User: What surface of the target does this nanobody cover? The target is a bacterial addiction module toxin of the HicA family.

Target sequence: MPKIPQIKPRDVEKVLLKEGFVDRTTKSSHVVFVHKDGRRTVVPVHNKPVSTGTLRAILRQAKISVEDFLEEV

Starting nanobody: QVQLQESGGGLVQPGGSLRLSCAASGSIDDFDFLGWYRQDPGKGRELVALILGGRSTFYAGSVKGRFTISRDNAKNTVYLEMSSLKPEDTAVYYCNALLIDDDLEIEDFWGQGTQVTVSS

The predicted pose of the binder on its target:
């Protein structure tokens, strides 16, 4: 598994927007993202780095490989 | 752990209607996504319909105008009303639920599926 640098939720949101996801309903704790092709994921709202496990889960739901994510961040 | 159980599938003629139900074993109030996916043999699951926590809906282009997703939080149930069914709607239909919890962990739940066959 590639080593993942410190990634903040805003970094994940920017990549999702570049990939064509749009943000939808916002809760106080997280933002939901939907793509026109049916992919969906959620991203927490905070300024701390996301854990490696949370990042991998976000990307798995979005069907974005860690390698592709790291090229866009 | 929330468990999802689909029902309402079956054999129907082209142009017919079906209502799928997805009963959850617990509260669905706080899910970020509730939805229906379908799968042909040998293919990946494709989106049919989503209903978001704020009650917005999203439909695949191939079903828009024919299918309606809804939820009844009091019954912990998600529905898919299908009308004007076509042979290409034949698939196993899966209920799905997704949330991120207060510990920032993503939870993803799937039902076992219900077969819909539109006769040809």
């Amino acid at each position: 598994m590639p080593k993942i640098p410190q990634i903040k939720p805003r970094d994940v949101e920017k990549v999702l927007l570049k990939e064509g996801f749009v943000d939808r309903t916002t809760k106080s704790s997280h933002v939901v993202f939907v793509h026109k092709d049916g992919r969906r994921t959620v991203v927490p709202v905070h300024n701390k780095p996301v854990s490696t496990g949370t990042l991998r889960a976000i990307l798995r739901q979005a069907k974005i490989s860690v390698e592709d994510f790291l090229e866009e961040v | 752990q929330v468990q999802l159980q689909e029902s309402g599938g079956g054999l129907v003629q082209p142009g017919g209607s079906l209502r799928l139900s997805c009963a959850a074993s617990g509260s669905i109030d706080d899910f970020d996504f509730l939805g229906w996916y379908r799968q042909d043999p040998g293919k990946g699951r494709e989106l049919v319909a989503l209903i978001l926590g704020g009650r917005s809906t999203f439909y695949a282009g191939s079903v828009k105008g024919r299918f309606t997703i809804s939820r009844d939080n009091a019954k912990n149930t998600v529905y898919l009303e299908m009308s004007s069914l076509k042979p290409e709607d034949t698939a196993v239909y899966y209920c799905n639920a997704l949330l991120i919890d207060d510990d920032l962990e993503i939870e993803d739940f799937w039902g076992q599926g219900t077969q819909v066959t539109v006769s040809s």

Expert: It covers a face of strands, with neighbouring loops and a helical edge. The target's Val32, Val34 and Val42 offer hydrophobic surface, while its Arg24, Lys27 and Arg40 supply positive charge, and its Gln61 lies on the helical side. Numbering runs sequentially along each chain, not by an antibody scheme.

All structures and outcomes here are computed by structure prediction, and none is measured in an assay. Each candidate mutates the best design so far and is compared with it.

User: What happens with Gly53Ile and Ser56Asp together?

Expert: Neither original CDR2 residue has a steady contact with the target. The predicted effect is positive, and both mutations are carried forward. Ile53 packs against the target's Thr26 and Lys27, and Asp56 forms a salt bridge with its Arg24, although binder Asp32 loses its salt bridge to Lys27. Added packing and charge pairing could each help, but their shares cannot be separated here.

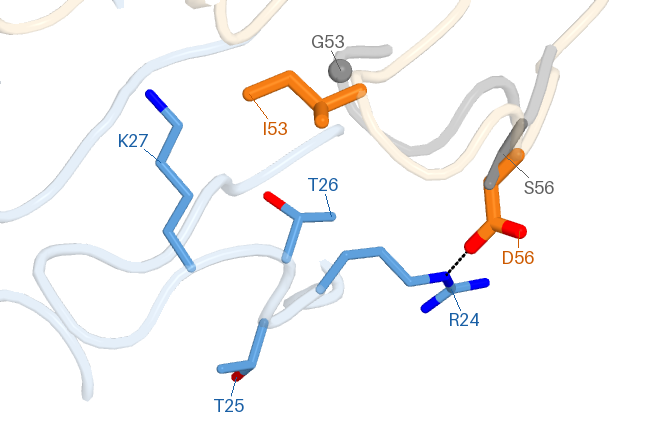
Gly53Ile and Ser56Asp are shown with target Arg24, Thr25, Thr26 and Lys27, with old side chains gray, new ones orange and target residues blue. Dashes in these pictures mark polar contacts in a single prediction; the text counts only contacts that most of the models share.

User: How does Asp32Phe fare?

Expert: This CDR1 aspartate hydrogen-bonds to the target's His30 and lies against its Val32 and Val42. The candidate comes out behind in the prediction and is dropped. Phe32 still touches His30 and Val42, but the hydrogen bond is gone, as is the one from binder Asp30 to target Lys27. A small, charged side chain probably suits this spot better than a ring.

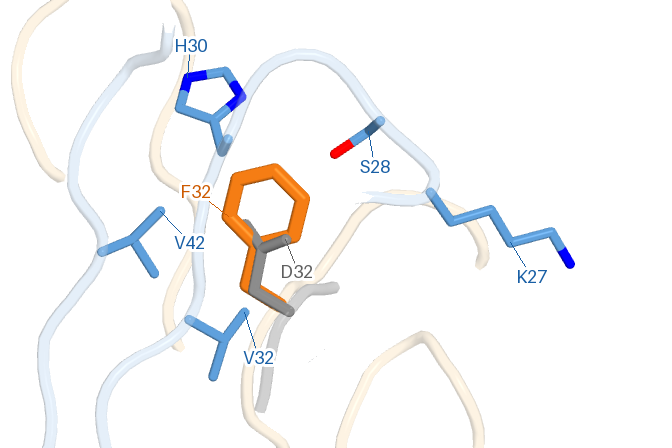
Asp32Phe is shown with target Lys27, Ser28, His30, Val32 and Val42.

User: And Gly54Asn?

Expert: Gly54, in CDR2, makes no lasting contact with the target. With asparagine the predicted effect is positive, so this becomes the best design so far. Asn54 rests against the target's Thr26. That contact may help, or replacing a flexible glycine may simply steady the loop.

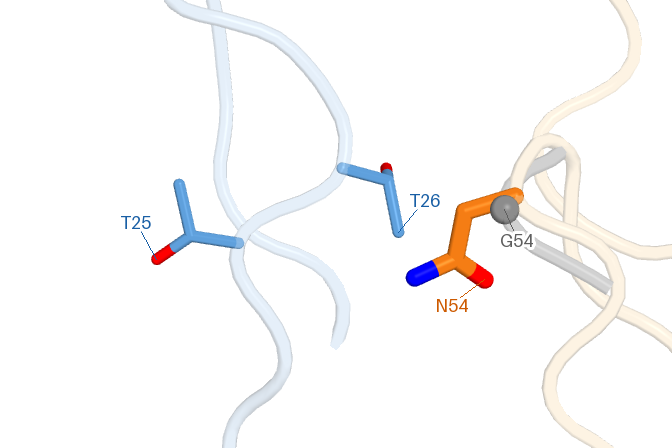
Gly54Asn is shown beside target Thr25 and Thr26.

User: What does Asn96His do?

Expert: Asn96, at the base of CDR3, hydrogen-bonds to the target's Arg40. The prediction puts this candidate far behind, and asparagine stays. His96 keeps the bond and also presses against Arg40, but binder Leu98 loses contact with that arginine and binder Asp108 loses its bond to target Gln61. The larger ring seems to disturb the arrangement around Arg40.

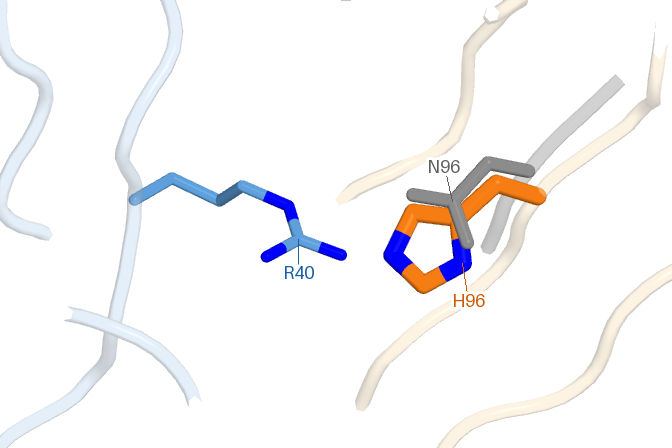
Asn96His is shown with target Arg40.

User: What about Leu98Tyr?

Expert: Leu98, in CDR3, lies against the target's Arg40 and Gln61. The predicted effect is strongly negative, and the mutation is discarded. Tyr98 keeps both contacts, reaches target Val42 and hydrogen-bonds to target Thr41. Meanwhile, binder Ile106 comes away from target Val42 and Ile58. The ring probably makes its own contacts by displacing its neighbours.

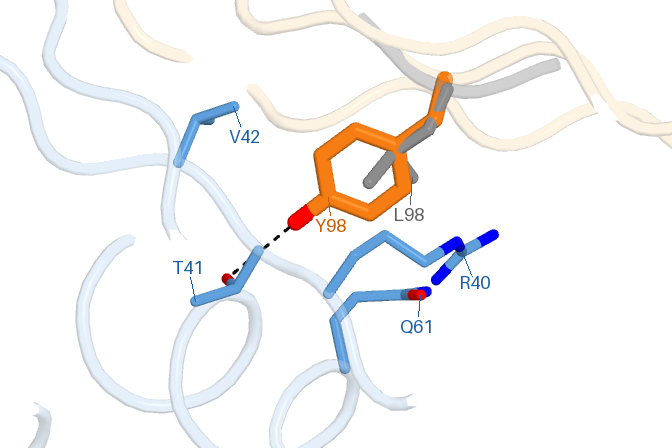
Leu98Tyr is shown among target Arg40, Thr41, Val42 and Gln61.

User: And Leu98Gly at the same position?

Expert: This removes the side chain that touches the target's Arg40 and Gln61. It comes out ahead in the prediction and is kept. Gly98 hardly reaches Arg40, but the interface shifts: binder Leu50 now meets Arg40, and the backbone of binder Leu104 hydrogen-bonds to Gln61. Some CDR1 contacts are lost, including the bond from Asp32 to target His30. Removing bulk plausibly lets the nanobody settle into a better overall fit.

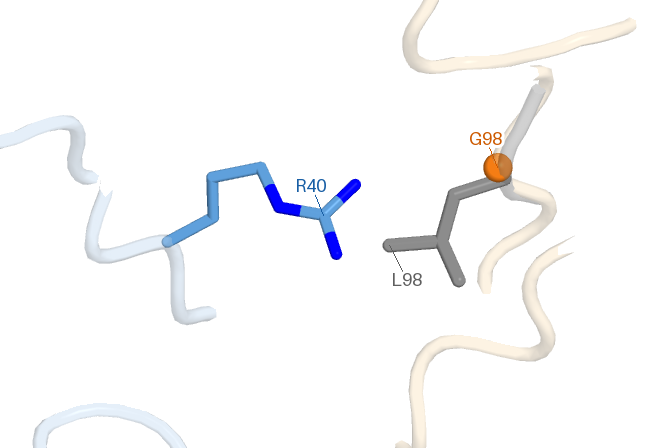
Leu98Gly is shown near target Arg40, with the old binder laid onto the new pose.

User: How do Leu50Met and Leu52His do as a pair?

Expert: In CDR2, Leu50 touches the target's Arg40, and Leu52 its Arg24 and Thr26. The pair falls far behind in the prediction, so both leucines remain. Met50 keeps Arg40 and adds target Val34, while His52 keeps only Thr26. Binder Asp32, which pairs with target Lys27 again in the best design so far, loses that salt bridge. Histidine may fit the arginine's aliphatic stem poorly, but either mutation could be responsible.

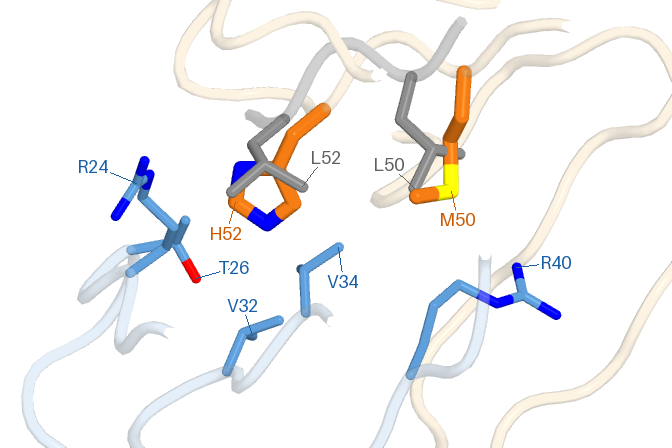
Leu50Met and Leu52His are shown with target Arg24, Thr26, Val32, Val34 and Arg40.

User: What comes of Asn54Ser with Asp101Gly?

Expert: Asn54 sits against the target's Thr26, while Asp101, in CDR3, has no steady partner. The predicted effect is neutral, and neither is adopted. Ser54 only grazes Thr26, and Gly101 gains no contact. Close packing at position 54 may therefore be dispensable.

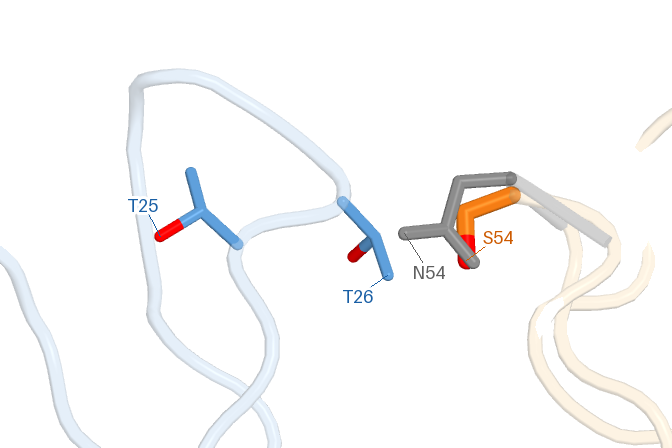
Asn54Ser is shown next to target Thr25 and Thr26.

User: And Asp101Gly alone?

Expert: The aspartate has no regular contact to give up. This candidate comes out level in the prediction, leaving the design unchanged. Glycine also stays clear of the target, which suggests that it was not masking a cost of Ser54 in the pair.

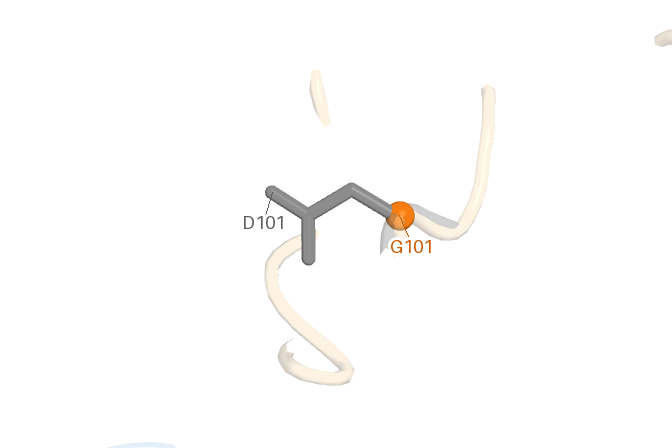
Asp101Gly is shown with no target residue close enough to draw.

User: What happens with Leu104Asp?

Expert: Leu104, in CDR3, packs against the target's Pro44, and its backbone bonds to the target's Gln61. The predicted effect is negative, so leucine stays. Asp104 gives up both interactions and hydrogen-bonds to target His30 instead. That polar contact apparently cannot replace the hydrophobic fit against proline and the backbone bond.

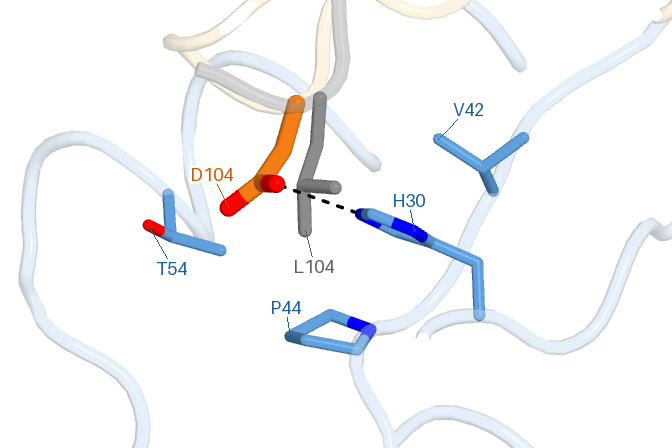
Leu104Asp is shown with target His30, Val42, Pro44 and Thr54.

User: How about Phe31Ile?

Expert: Phe31 belongs to CDR1 but does not consistently touch the target. The prediction leaves the candidate about level, and it is not kept. Ile31 finds no partner either, so the swap probably takes place outside the interface.

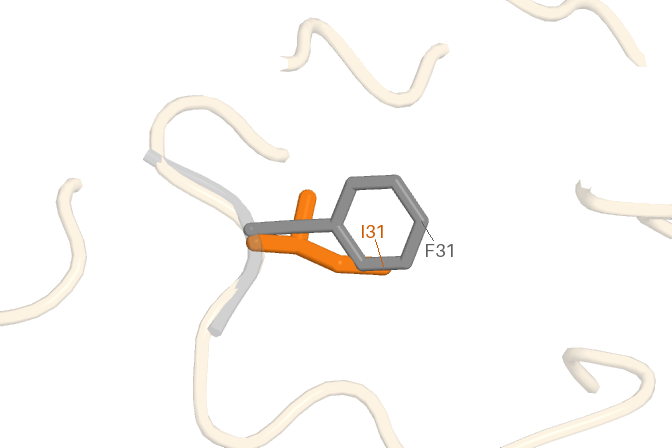
Phe31Ile is shown with no target residue near enough to draw.

User: What does reverting with Asp56Ser do?

Expert: Asp56 lies along the target's Arg24 and forms a salt bridge with it. The predicted effect is neutral, and aspartate is retained. Ser56 still touches Arg24 without the charge pairing, so the bridge seems to add little here. This hints that Ile53 mattered more in the earlier pair, though the design has changed since then.

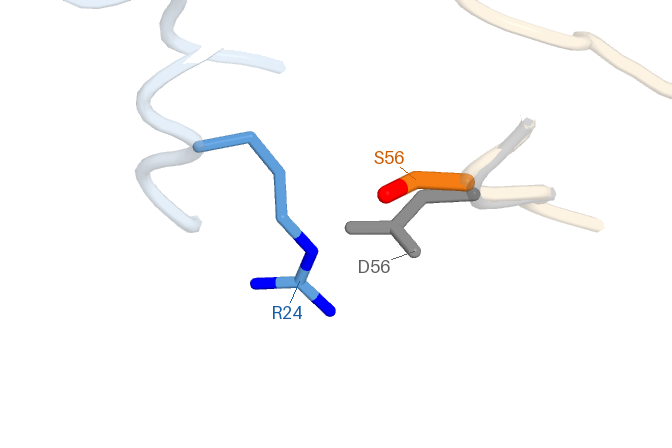
Asp56Ser is shown with target Arg24.

User: And Phe58Leu?

Expert: Phe58, in CDR2, covers the target's Val22, Arg24 and Val34. Leucine comes out even in the prediction and is not taken up. It keeps Val34 and trades the other two for target Lys36. This patch appears to accept a hydrophobic side chain without needing an aromatic one.

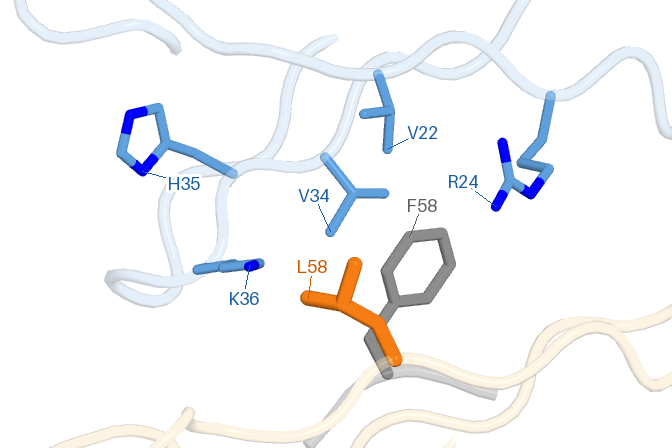
Phe58Leu is shown with target Val22, Arg24, Val34, His35 and Lys36.

User: What if Phe31Ile and Asn54Ser are combined?

Expert: Of the two original residues, only Asn54 has a steady contact, with the target's Thr26. Together the mutations have a neutral predicted effect, and the design stays as it is. Ile31 remains out of contact and Ser54 just brushes Thr26, again suggesting that a small polar residue suffices at 54.

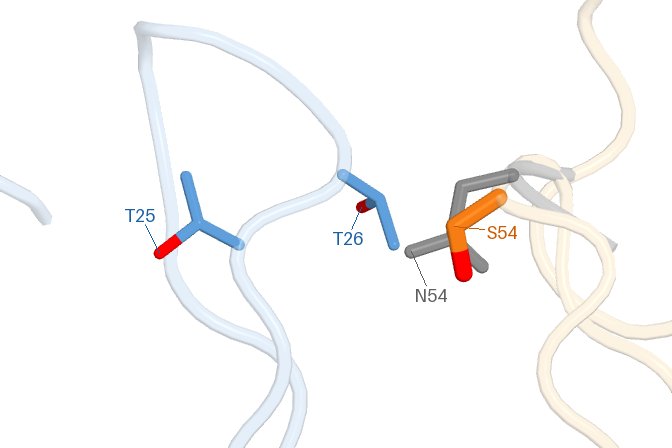
Asn54Ser is shown alongside target Thr25 and Thr26.

User: How does Asp32Tyr fare?

Expert: Asp32 now forms a salt bridge with the target's Lys27. The predicted effect is strongly negative, and the candidate is set aside. Tyr32 hydrogen-bonds to target His30 but cannot pair charges with Lys27, and binder Leu52 and Ile53 both lose target Thr26. As with phenylalanine, the likely trouble is a bulky, uncharged ring, which here also seems to unseat CDR2.

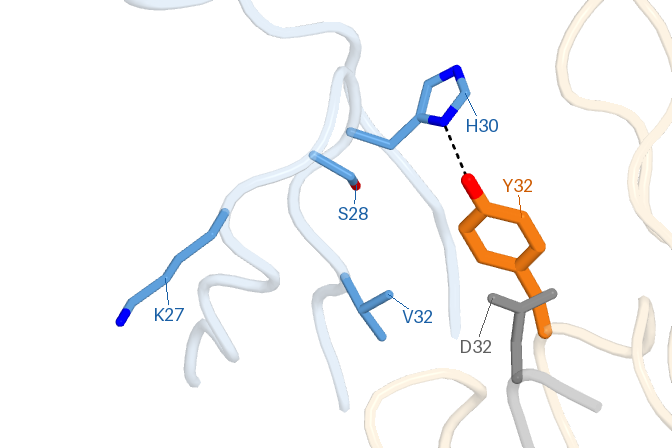
Asp32Tyr is shown with target Lys27, Ser28, His30 and Val32.

User: What about Phe33Trp with Phe58Ile?

Expert: Phe33, in CDR1, rests on the target's Val32 and Arg40, and Phe58 on its Val22, Arg24 and Val34. This pair comes out behind in the prediction and is not kept. Trp33 holds the same partners, while Ile58 loses Val22. Binder Leu47 also leaves target Gly38, and binder Leu50 leaves Arg40, which binder Tyr37 now contacts. The larger tryptophan may shift the fit, but neither mutation is tested alone.

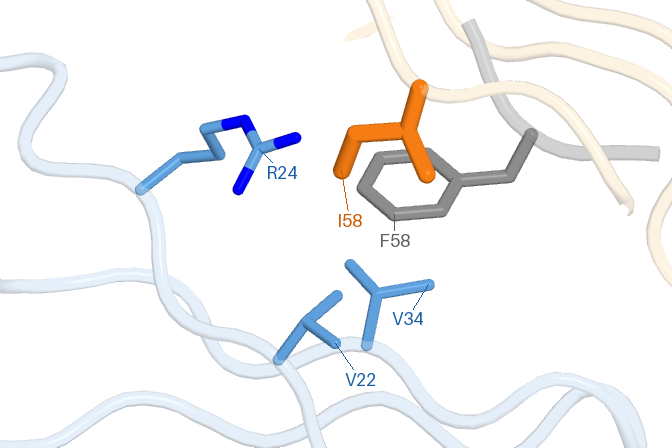
Phe58Ile is shown with target Val22, Arg24 and Val34.

User: And Phe33Leu?

Expert: This replaces the ring lying on the target's Val32 and Arg40. Its predicted effect is negative, so phenylalanine remains. Leu33 touches the same two residues, while CDR2 gains hydrogen bonds to target Arg24 and Thr25, and binder Ile53 loses target Thr26. The contacts do not clearly explain the result, though phenylalanine may fill the space better.

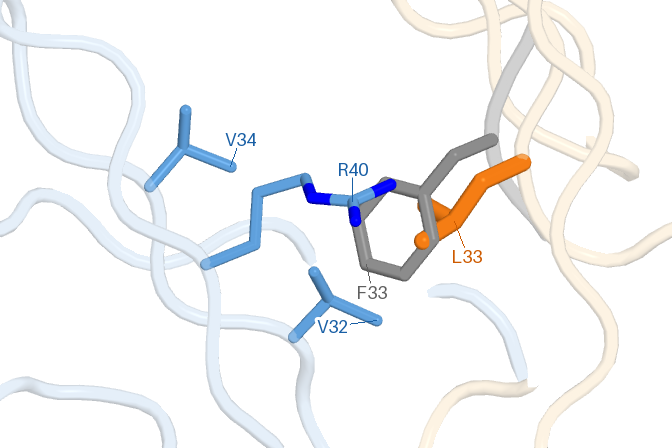
Phe33Leu is shown with target Val32, Val34 and Arg40.

User: What does Asp30Thr do?

Expert: Asp30, in CDR1, only skims the target's Lys27. The candidate comes out level in the prediction and is not carried forward. Thr30 has no steady contact, so this aspartate's charge probably contributes little.

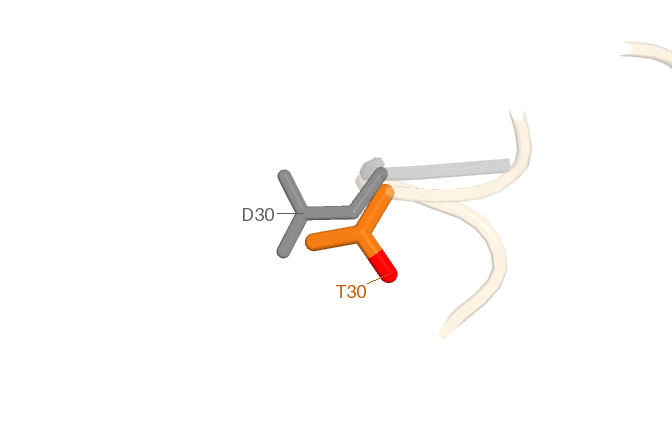
Asp30Thr is shown with no target residue within drawing range.

User: What happens with Gly98Phe?

Expert: Gly98 makes only marginal contact with the target's Arg40. Phenylalanine comes out far behind in the prediction, and glycine stays. Phe98 reaches target Arg40, Thr41, Val42 and Gln61, but binder Leu50 loses Arg40 and the backbone bond from binder Leu104 to Gln61 disappears. Like tyrosine, it probably wedges into space the rest of the interface needs.

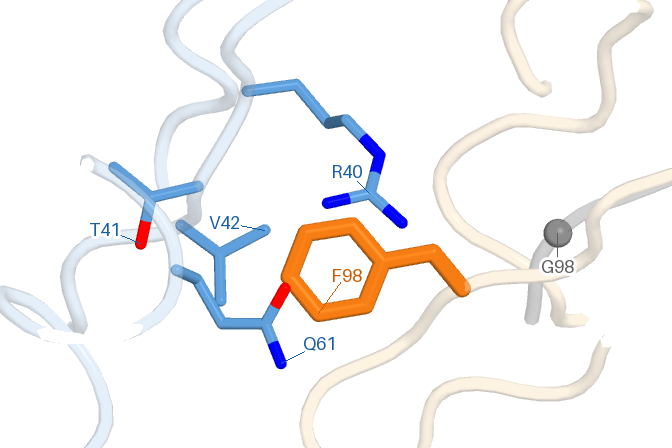
Gly98Phe is shown among target Arg40, Thr41, Val42 and Gln61.

User: Which design is best overall?

Expert: The one carrying Gly53Ile, Gly54Asn, Ser56Asp and Leu98Gly. It comes out far ahead of the starting nanobody in the prediction, and its interface is modelled with confidence.

Final sequence: QVQLQESGGGLVQPGGSLRLSCAASGSIDDFDFLGWYRQDPGKGRELVALILINRDTFYAGSVKGRFTISRDNAKNTVYLEMSSLKPEDTAVYYCNAGLIDDDLEIEDFWGQGTQVTVSS

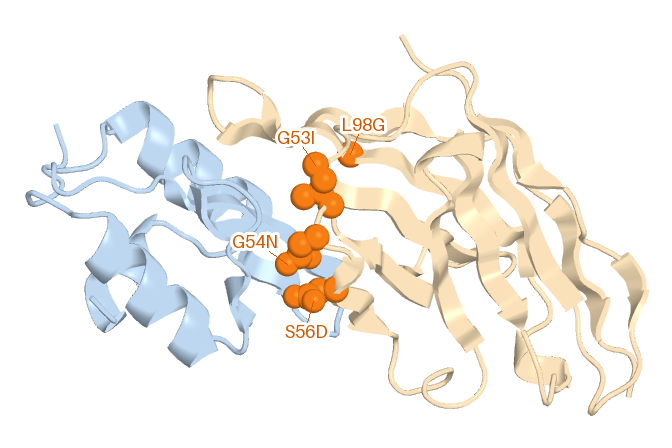
The whole final complex is shown with the target pale blue, the binder pale orange and the side chains that differ from the start as orange spheres.

User: So what does this target want from a binder?

Expert: The predictions favor hydrophobic packing bordered by acidic residues. On the binder, they favor phenylalanine at 33 against target Val32 and Arg40, leucine at 104 against target Pro44, and aspartate at 32 near target Lys27. Leu50 and Leu52 lie against the target's Arg40 and Arg24 and are best left in place, although they are only tested together. Binder Ile53 covers target Thr26, position 54 accepts asparagine or serine, and position 58 accepts phenylalanine or leucine over target Val34.

The modelled interface also includes binder Ile100 on target His30 and Val42, Ile106 on target Arg40 and Gln61, and salt bridges from Glu105 to target Arg60 and from Asp108 to target Arg40. None of those four binder positions is varied. The substitutions tried at 30, 31 and 101, and the return to serine at 56, make little predicted difference.

Above all, the predictions favor leaving room near the target's Arg40, with glycine at binder position 98 and asparagine over histidine at 96. They disfavor aromatic rings at 32 and 98, aspartate at 104 and leucine at 33. A side chain that gains contacts of its own can still cost the fit of its neighbours.